The target was a bacterial CGNR zinc finger domain-containing protein.

Target sequence: MNFLCLDFINSRWFITHKPYGDPIDDYDWLLQISTNYHLPEMCSLQSNNELKIFREKMFQAFLKLCKKQLLEPSFIDELNHIFKKIQVYEILIPKDENYVLQTQHYSDDLNWVIYQVARSFSKLITEYPLAYLKKCENPECDWIFYDDSKSHTRKWCDNKCASLMKVRRYRAAKKKSL

Starting minibinder: QELSAEELMEGIKEIRELLRNPGSDVSASRIRARSYEALLYYRELARVLREEGNEEMLAEAERAMEEVRELAAQ

Co-folded model of the target and the binder:
Amino acid sequence: MNFLCLDFINSRWFITHKPYGDPIDDYDWLLQISTNYHLPEMCSLQSNNELKIFREKMFQAFLKLCKKQLLEPSFIDELNHIFKKIQVYEILIPKDENYVLQTQHYSDDLNWVIYQVARSFSKLITEYPLAYLKKCENPECDWIFYDDSKSHTRKWCDNKCASLMKVRRYRAAKKKSL
Amino acid sequence: QELSAEELMEGIKEIRELLRNPGSDVSASRIRARSYEALLYYRELARVLREEGNEEMLAEAERAMEEVRELAAQ
Repeated sequence: MNFLCLDFINSRWFITHKPYGDPIDDYDWLLQISTNYHLPEMCSLQSNNELKIFREKMFQAFLKLCKKQLLEPSFIDELNHIFKKIQVYEILIPKDENYVLQTQHYSDDLNWVIYQVARSFSKLITEYPLAYLKKCENPECDWIFYDDSKSHTRKWCDNKCASLMKVRRYRAAKKKSL
Repeated sequence: QELSAEELMEGIKEIRELLRNPGSDVSASRIRARSYEALLYYRELARVLREEGNEEMLAEAERAMEEVRELAAQ
């Protein structure tokens, strides 16, 4: 399952892991996420700091949800404010001796991107079981994932973290036996 | 501090192997992040290999990245 909001917040992982760098500042990442989610070209928005601030707020919201805590009312208010900024219009257009009713968006590209991320978050938490929203149990990994596995018992974001934690548990057990 | 060309190539190959054999427990967002991580290793590796004129290793890196892209697009 693909969630724009999860890809957005998980970009934080690269800041503290090799080869290091914030993907919000990287052209290739911005192009990839814009293409994958049919967004305006984000690298032209000149809004990296706004995106980074929103990413951090949303990451903190996800941490609360993973701990089975309620969202801050102020964050809910912020999401609702973002939703209210989006204006949609219908336009009747003549076409080939006929007529077409078309929906248009009257919103700047940054507001549209932020809206789509906020909408993705809201759909995740309203349409899917929150019990399957998880933080990787590797304490050095801040990855947030949706556990869509058959058993819903996943502890780690991937096999690399699983393998690392097995090695740490083995070394800890060996140390106690010596 | 900086990864060597061999370490960068190893990083790409490790990611390729992870994507070939993801197991039942790999999230879709993590697969995309691994593909992006491999791209970061490849950009630095390609820069170094072009500067050194190592066309054989560069071709190997390009083949590995092509497979990474294909596996991630599943």

Every structure here, and every verdict on whether binding rose, fell or held, came from computation rather than measurement.

## Positions 30 and 34

With arginine 30 to proline and arginine 34 to lysine in place, the binder was predicted to underperform the parent sequence. Arg30 had lain against the target's Trp13, Trp143, Cys157 and Asp158; proline only grazed Trp143. Both salt bridges to Asp158 vanished, and proline may also have strained the helix.

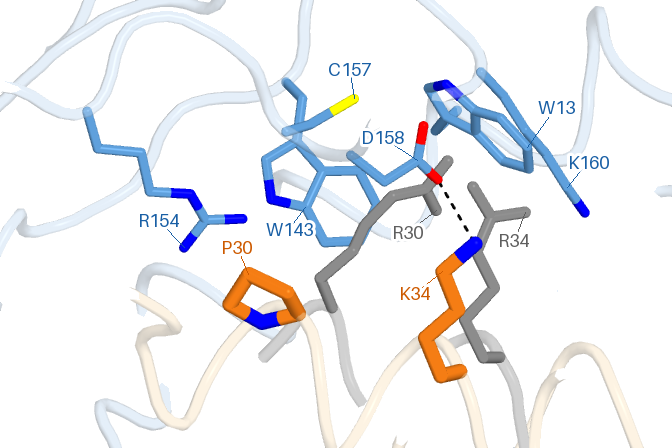
Arginine 30 to proline and arginine 34 to lysine near target Trp143 and Asp158, with old side chains gray, new ones orange and target residues blue. Throughout, dashed lines are the polar contacts of just the one model drawn; the text follows the consensus of the predictions, so the two can differ.

## Positions 23 and 36

The binder bearing glycine 23 to serine and tyrosine 36 to isoleucine was predicted to fall far behind. Tyr36 had nestled among the target's Phe14, Pro23 and Trp29 and hydrogen-bonded to Asp26. Isoleucine, shorter and lacking a hydroxyl, kept only Trp29, which probably mattered more than the faint contact lost at loop position 23.

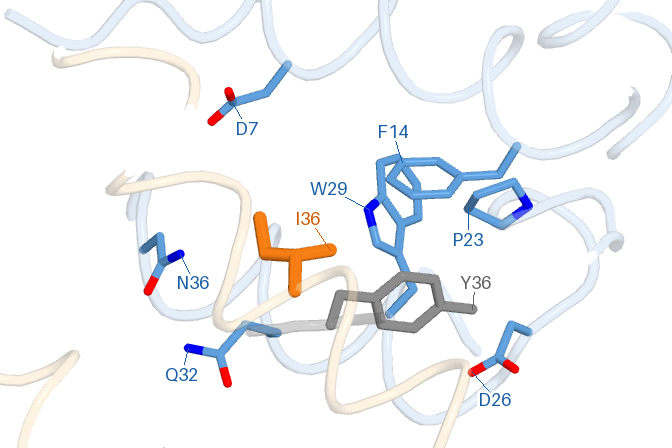
Tyrosine 36 to isoleucine among target Phe14, Pro23, Asp26 and Trp29.

## Positions 14 and 43

Upon substitution of glutamate 14 to glutamine and arginine 43 to tyrosine, the modelled complex formed far less readily. Glu14 had merely brushed the target's Lys160, but Arg43 had formed salt bridges with its Asp26 and Asp28. Neutral tyrosine just leaned on Asp28, suggesting that this acidic patch wanted a positive charge.

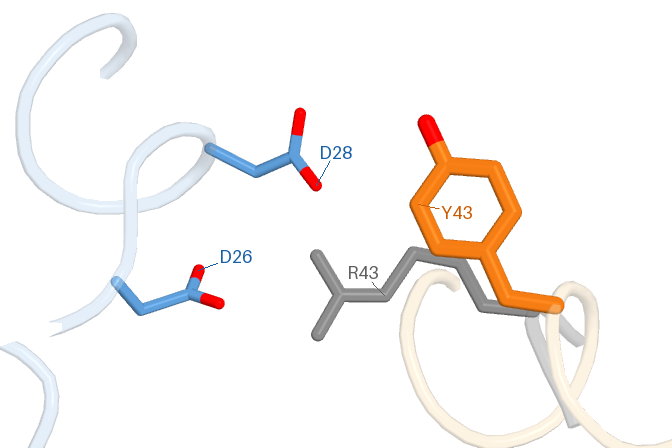
Arginine 43 to tyrosine beside target Asp26 and Asp28.

## Positions 37 and 40

Following glutamate 37 to tyrosine and leucine 40 to glutamate, the complex was predicted to be far less stable. The original residues had covered the target's Trp13, Phe14 and Pro19. The mutant could not be placed reliably, so crowding or a charge on that hydrophobic surface remained only possible causes.

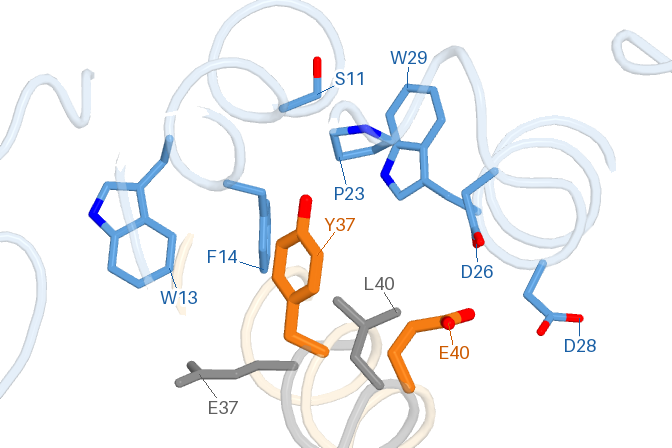
Glutamate 37 to tyrosine and leucine 40 to glutamate, laid onto the parent's pose near target Trp13 and Phe14.

## Positions 26 and 30

With valine 26 to tryptophan and arginine 30 to lysine in place, the binder roughly matched the parent sequence in predicted binding. Lysine lost the target's Trp13 but kept the Asp158 salt bridge, while tryptophan added contact with Asn159. Gain and loss may have cancelled, and neither substitution was kept.

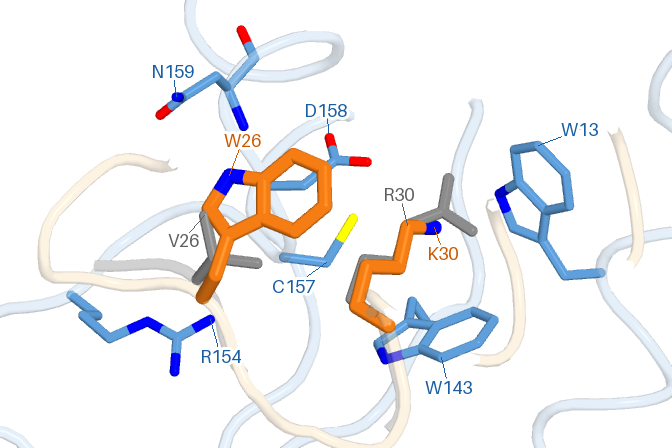
Valine 26 to tryptophan and arginine 30 to lysine near target Trp13, Asp158 and Asn159.

## Positions 30 and 33

The binder bearing arginine 30 to methionine and alanine 33 to lysine was predicted to outperform the parent sequence. Methionine retained contact with the target's Trp143, Cys157 and Asp158. Lys33 took over the Asp158 salt bridge and lay against Trp13 and Trp143, apparently suiting both acid and aromatic rings. This mutant became the parent sequence.

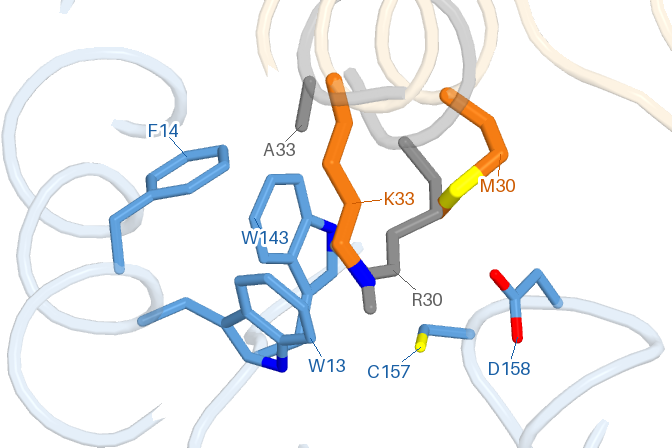
Arginine 30 to methionine and alanine 33 to lysine near target Trp13, Trp143 and Asp158.

## Positions 70 and 73

Upon substitution of glutamate 70 to arginine and alanine 73 to leucine, the modelled complex formed less readily. Both positions, on the third helix, had lacked lasting target contact. Leucine now reached the target's Gln32, but the binder's Lys33 lost its salt bridge, perhaps a greater cost.

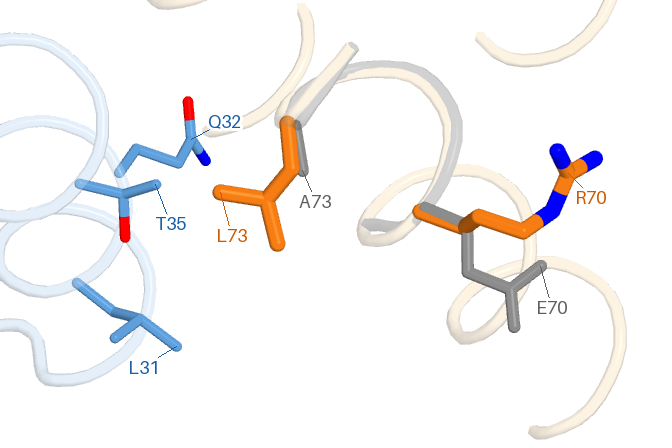
Glutamate 70 to arginine and alanine 73 to leucine near target Gln32, with the old binder laid onto the new pose.

## Positions 30 and 33 again

Following methionine 30 to arginine and lysine 33 to phenylalanine, the complex was predicted to be less stable. The binder shifted, and the salt bridge to the target's Asp158 returned to position 30. Phenylalanine met Phe14 and Trp143 but not Trp13, hinting that the charge was better placed at 33.

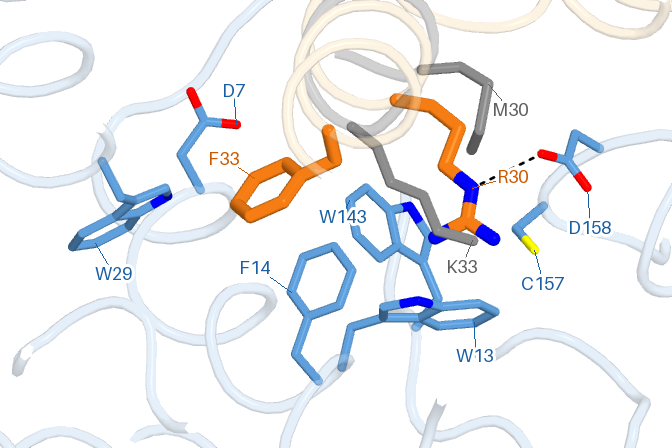
Methionine 30 to arginine and lysine 33 to phenylalanine near target Phe14, Trp143 and Asp158.

## Positions 32 and 34

With arginine 32 to glycine and arginine 34 to tryptophan in place, the binder was predicted to surpass the parent sequence, and replaced it. Glycine gave up polar bonds to the target's Asn2, Asp7 and Tyr37, a loss that hardly explained the gain. Tryptophan hydrogen-bonded to Asp158 and removed a positive charge beside the target's Lys160, possibly easing repulsion.

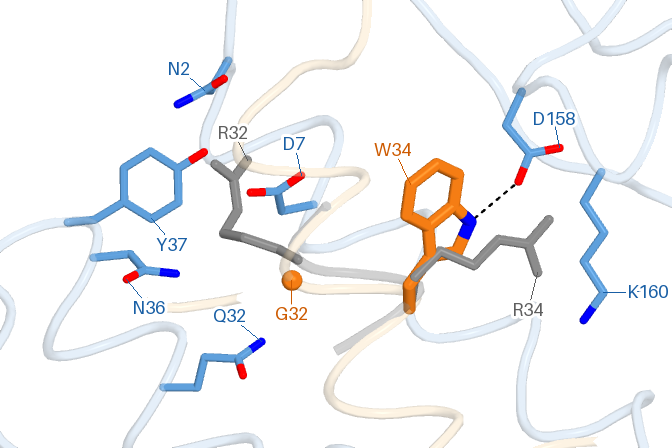
Arginine 32 to glycine and arginine 34 to tryptophan, with target Asn2, Asp7, Asp158 and Lys160.

## Positions 34 and 72

The binder bearing tryptophan 34 to arginine and alanine 72 to methionine trailed the parent sequence in predicted binding. Position 72 made no lasting target contact. Arg34 regained the salt bridge to the target's Asp158 but sat near Lys160, which lost the binder's Leu18 and Glu37. In this arrangement, repulsion plausibly outweighed the bridge.

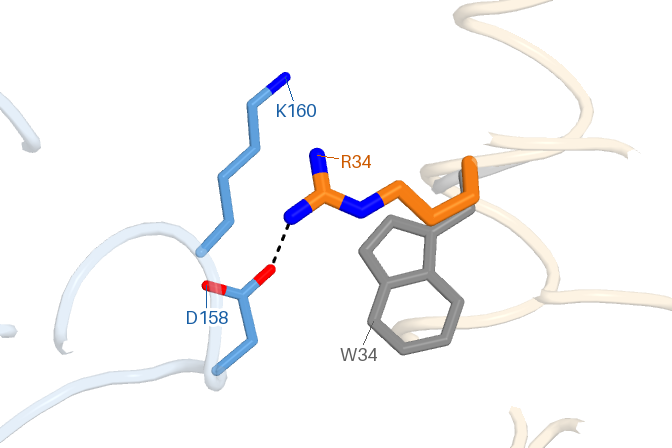
Tryptophan 34 to arginine beside target Asp158 and Lys160.

## Positions 3 and 34

Upon substitution of leucine 3 to threonine and tryptophan 34 to valine, the modelled complex formed far less readily. Threonine scarcely reached the target's Lys18, where leucine had rested. Valine lost Asp158 altogether and the binder shifted, suggesting that position 34 needed length and a hydrogen-bond donor.

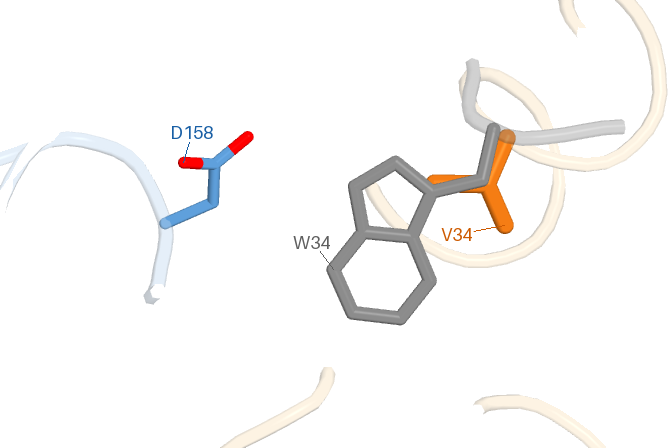
Tryptophan 34 to valine near target Asp158.

## Positions 3 and 39

Following leucine 3 to phenylalanine and leucine 39 to asparagine, the complex was predicted to be far less stable. Phenylalanine spread across the target's Lys18, Pro19 and Tyr20, and asparagine traded packing for a hydrogen bond at Asp28. The binder's Gln1 lost its backbone bond to Lys18, but the contacts did not explain so large a drop.

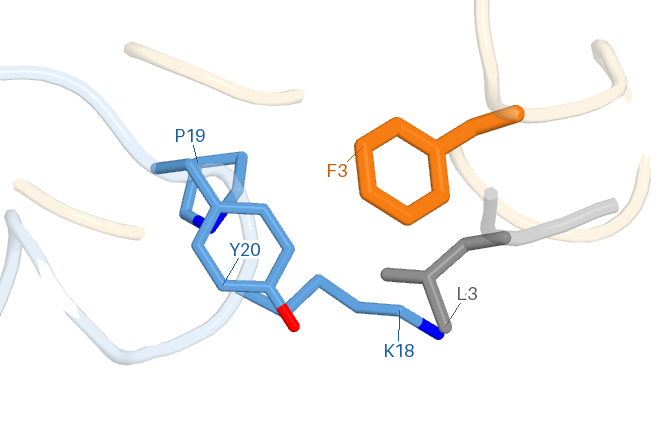
Leucine 3 to phenylalanine beside target Lys18, Pro19 and Tyr20.

## Positions 3 and 37

With leucine 3 to glutamine and glutamate 37 to valine in place, the binder was predicted to fare far worse than the parent sequence. Glutamine still rested on the target's Lys18. Valine touched Trp13 and Phe14 but surrendered the Lys160 salt bridge, and the lack of any replacement polar bond may have hurt.

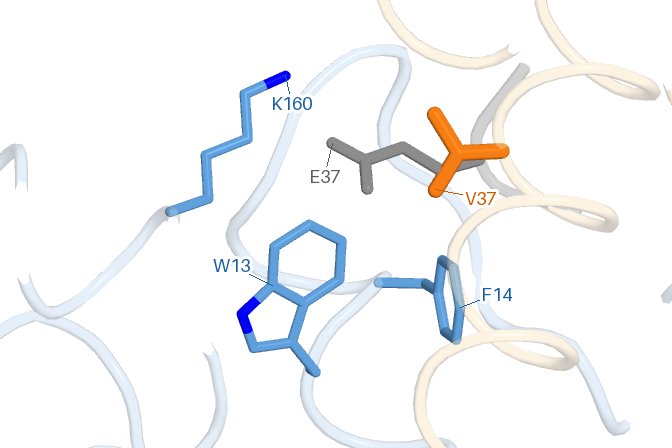
Glutamate 37 to valine near target Trp13, Phe14 and Lys160.

## Positions 28 and 37

The binder bearing alanine 28 to phenylalanine and glutamate 37 to alanine was predicted to underperform by a wide margin. Phenylalanine settled against the target's Asn2, but alanine lost both Trp13 and the Lys160 salt bridge. Position 37 seemed to need a longer, polar side chain.

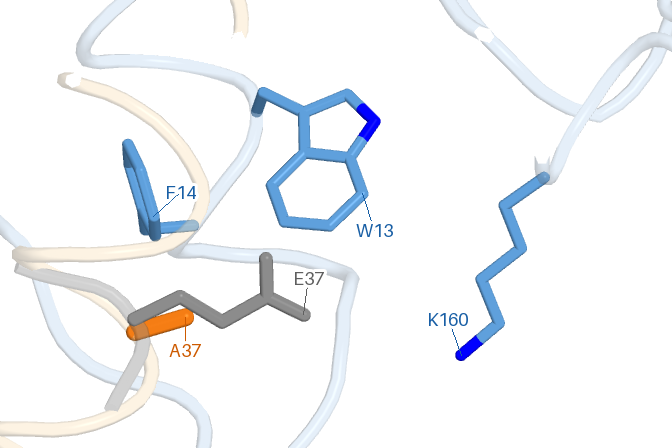
Glutamate 37 to alanine near target Trp13, Phe14 and Lys160.

## Positions 40 and 43

Upon substitution of leucine 40 to glutamate and arginine 43 to aspartate, the modelled complex formed far less readily. The binder lay differently, pairing Glu40 with the target's Arg168 and Asp43 with its Lys18. Acids probably could not replace leucine on the target's Phe14 and Pro19, or arginine beside its Asp26 and Asp28.

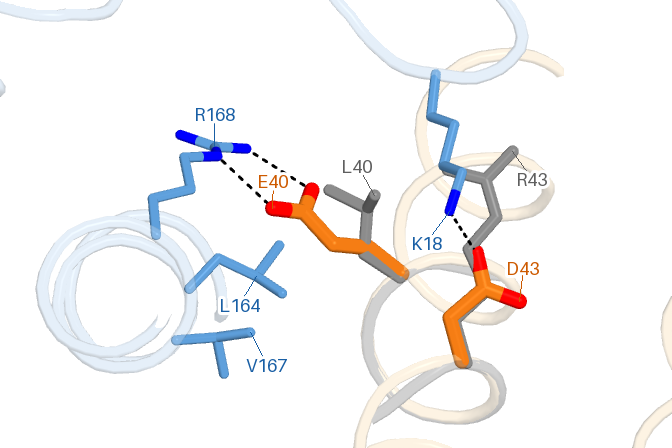
Leucine 40 to glutamate and arginine 43 to aspartate near target Lys18 and Arg168, with the old binder laid onto the new pose.

## Positions 34 and 37

Following tryptophan 34 to arginine and glutamate 37 to glutamine, the complex was predicted to be more stable, and both substitutions were kept. The binder shifted, and Gln37 held the target's Trp13 while hydrogen-bonding to the Lys18 backbone. Arg34 met Trp13 and formed a salt bridge with Asp158, while Lys160 paired with the binder's Glu14. Arginine's value evidently depended on its surroundings.

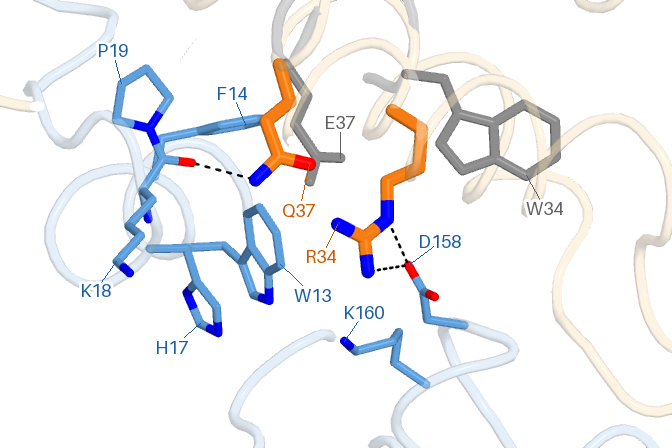
Tryptophan 34 to arginine and glutamate 37 to glutamine near target Trp13, Lys18, Asp158 and Lys160.

## What the target wanted

That mutant was the best overall, with far better predicted binding than the start and a confidently modelled interface. It carried Met30, Gly32, Lys33 and Gln37, with position 34 back to arginine.

Final sequence: QELSAEELMEGIKEIRELLRNPGSDVSASMIGKRSYQALLYYRELARVLREEGNEEMLAEAERAMEEVRELAAQ

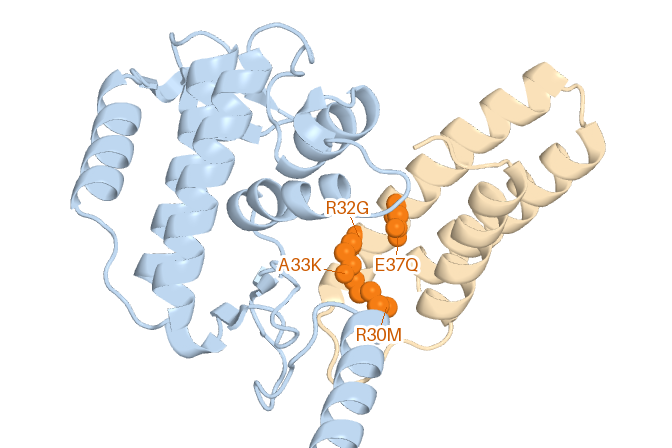
The final complex, with the target pale blue, the binder pale orange and side chains differing from the start as orange spheres.

Because substitutions came in pairs, individual roles remained inferences. The predictions favored an interface carried by the binder's second helix: methionine at 30 with lysine at 33, against the target's Trp13, Trp143 and Asp158, and a long hydrogen-bond donor at 34, tryptophan or a suitably placed arginine. They also favored tyrosine at 36 among the target's Phe14, Pro23 and Trp29, a long polar residue at 37, leucines at 3, 39 and 40, and arginine at 43 facing the target's Asp26 and Asp28.

They disfavored proline at 30, short nonpolar side chains at 34, 36 or 37, acids at 40 or 43, and crowding the target's Lys160 with positive charge.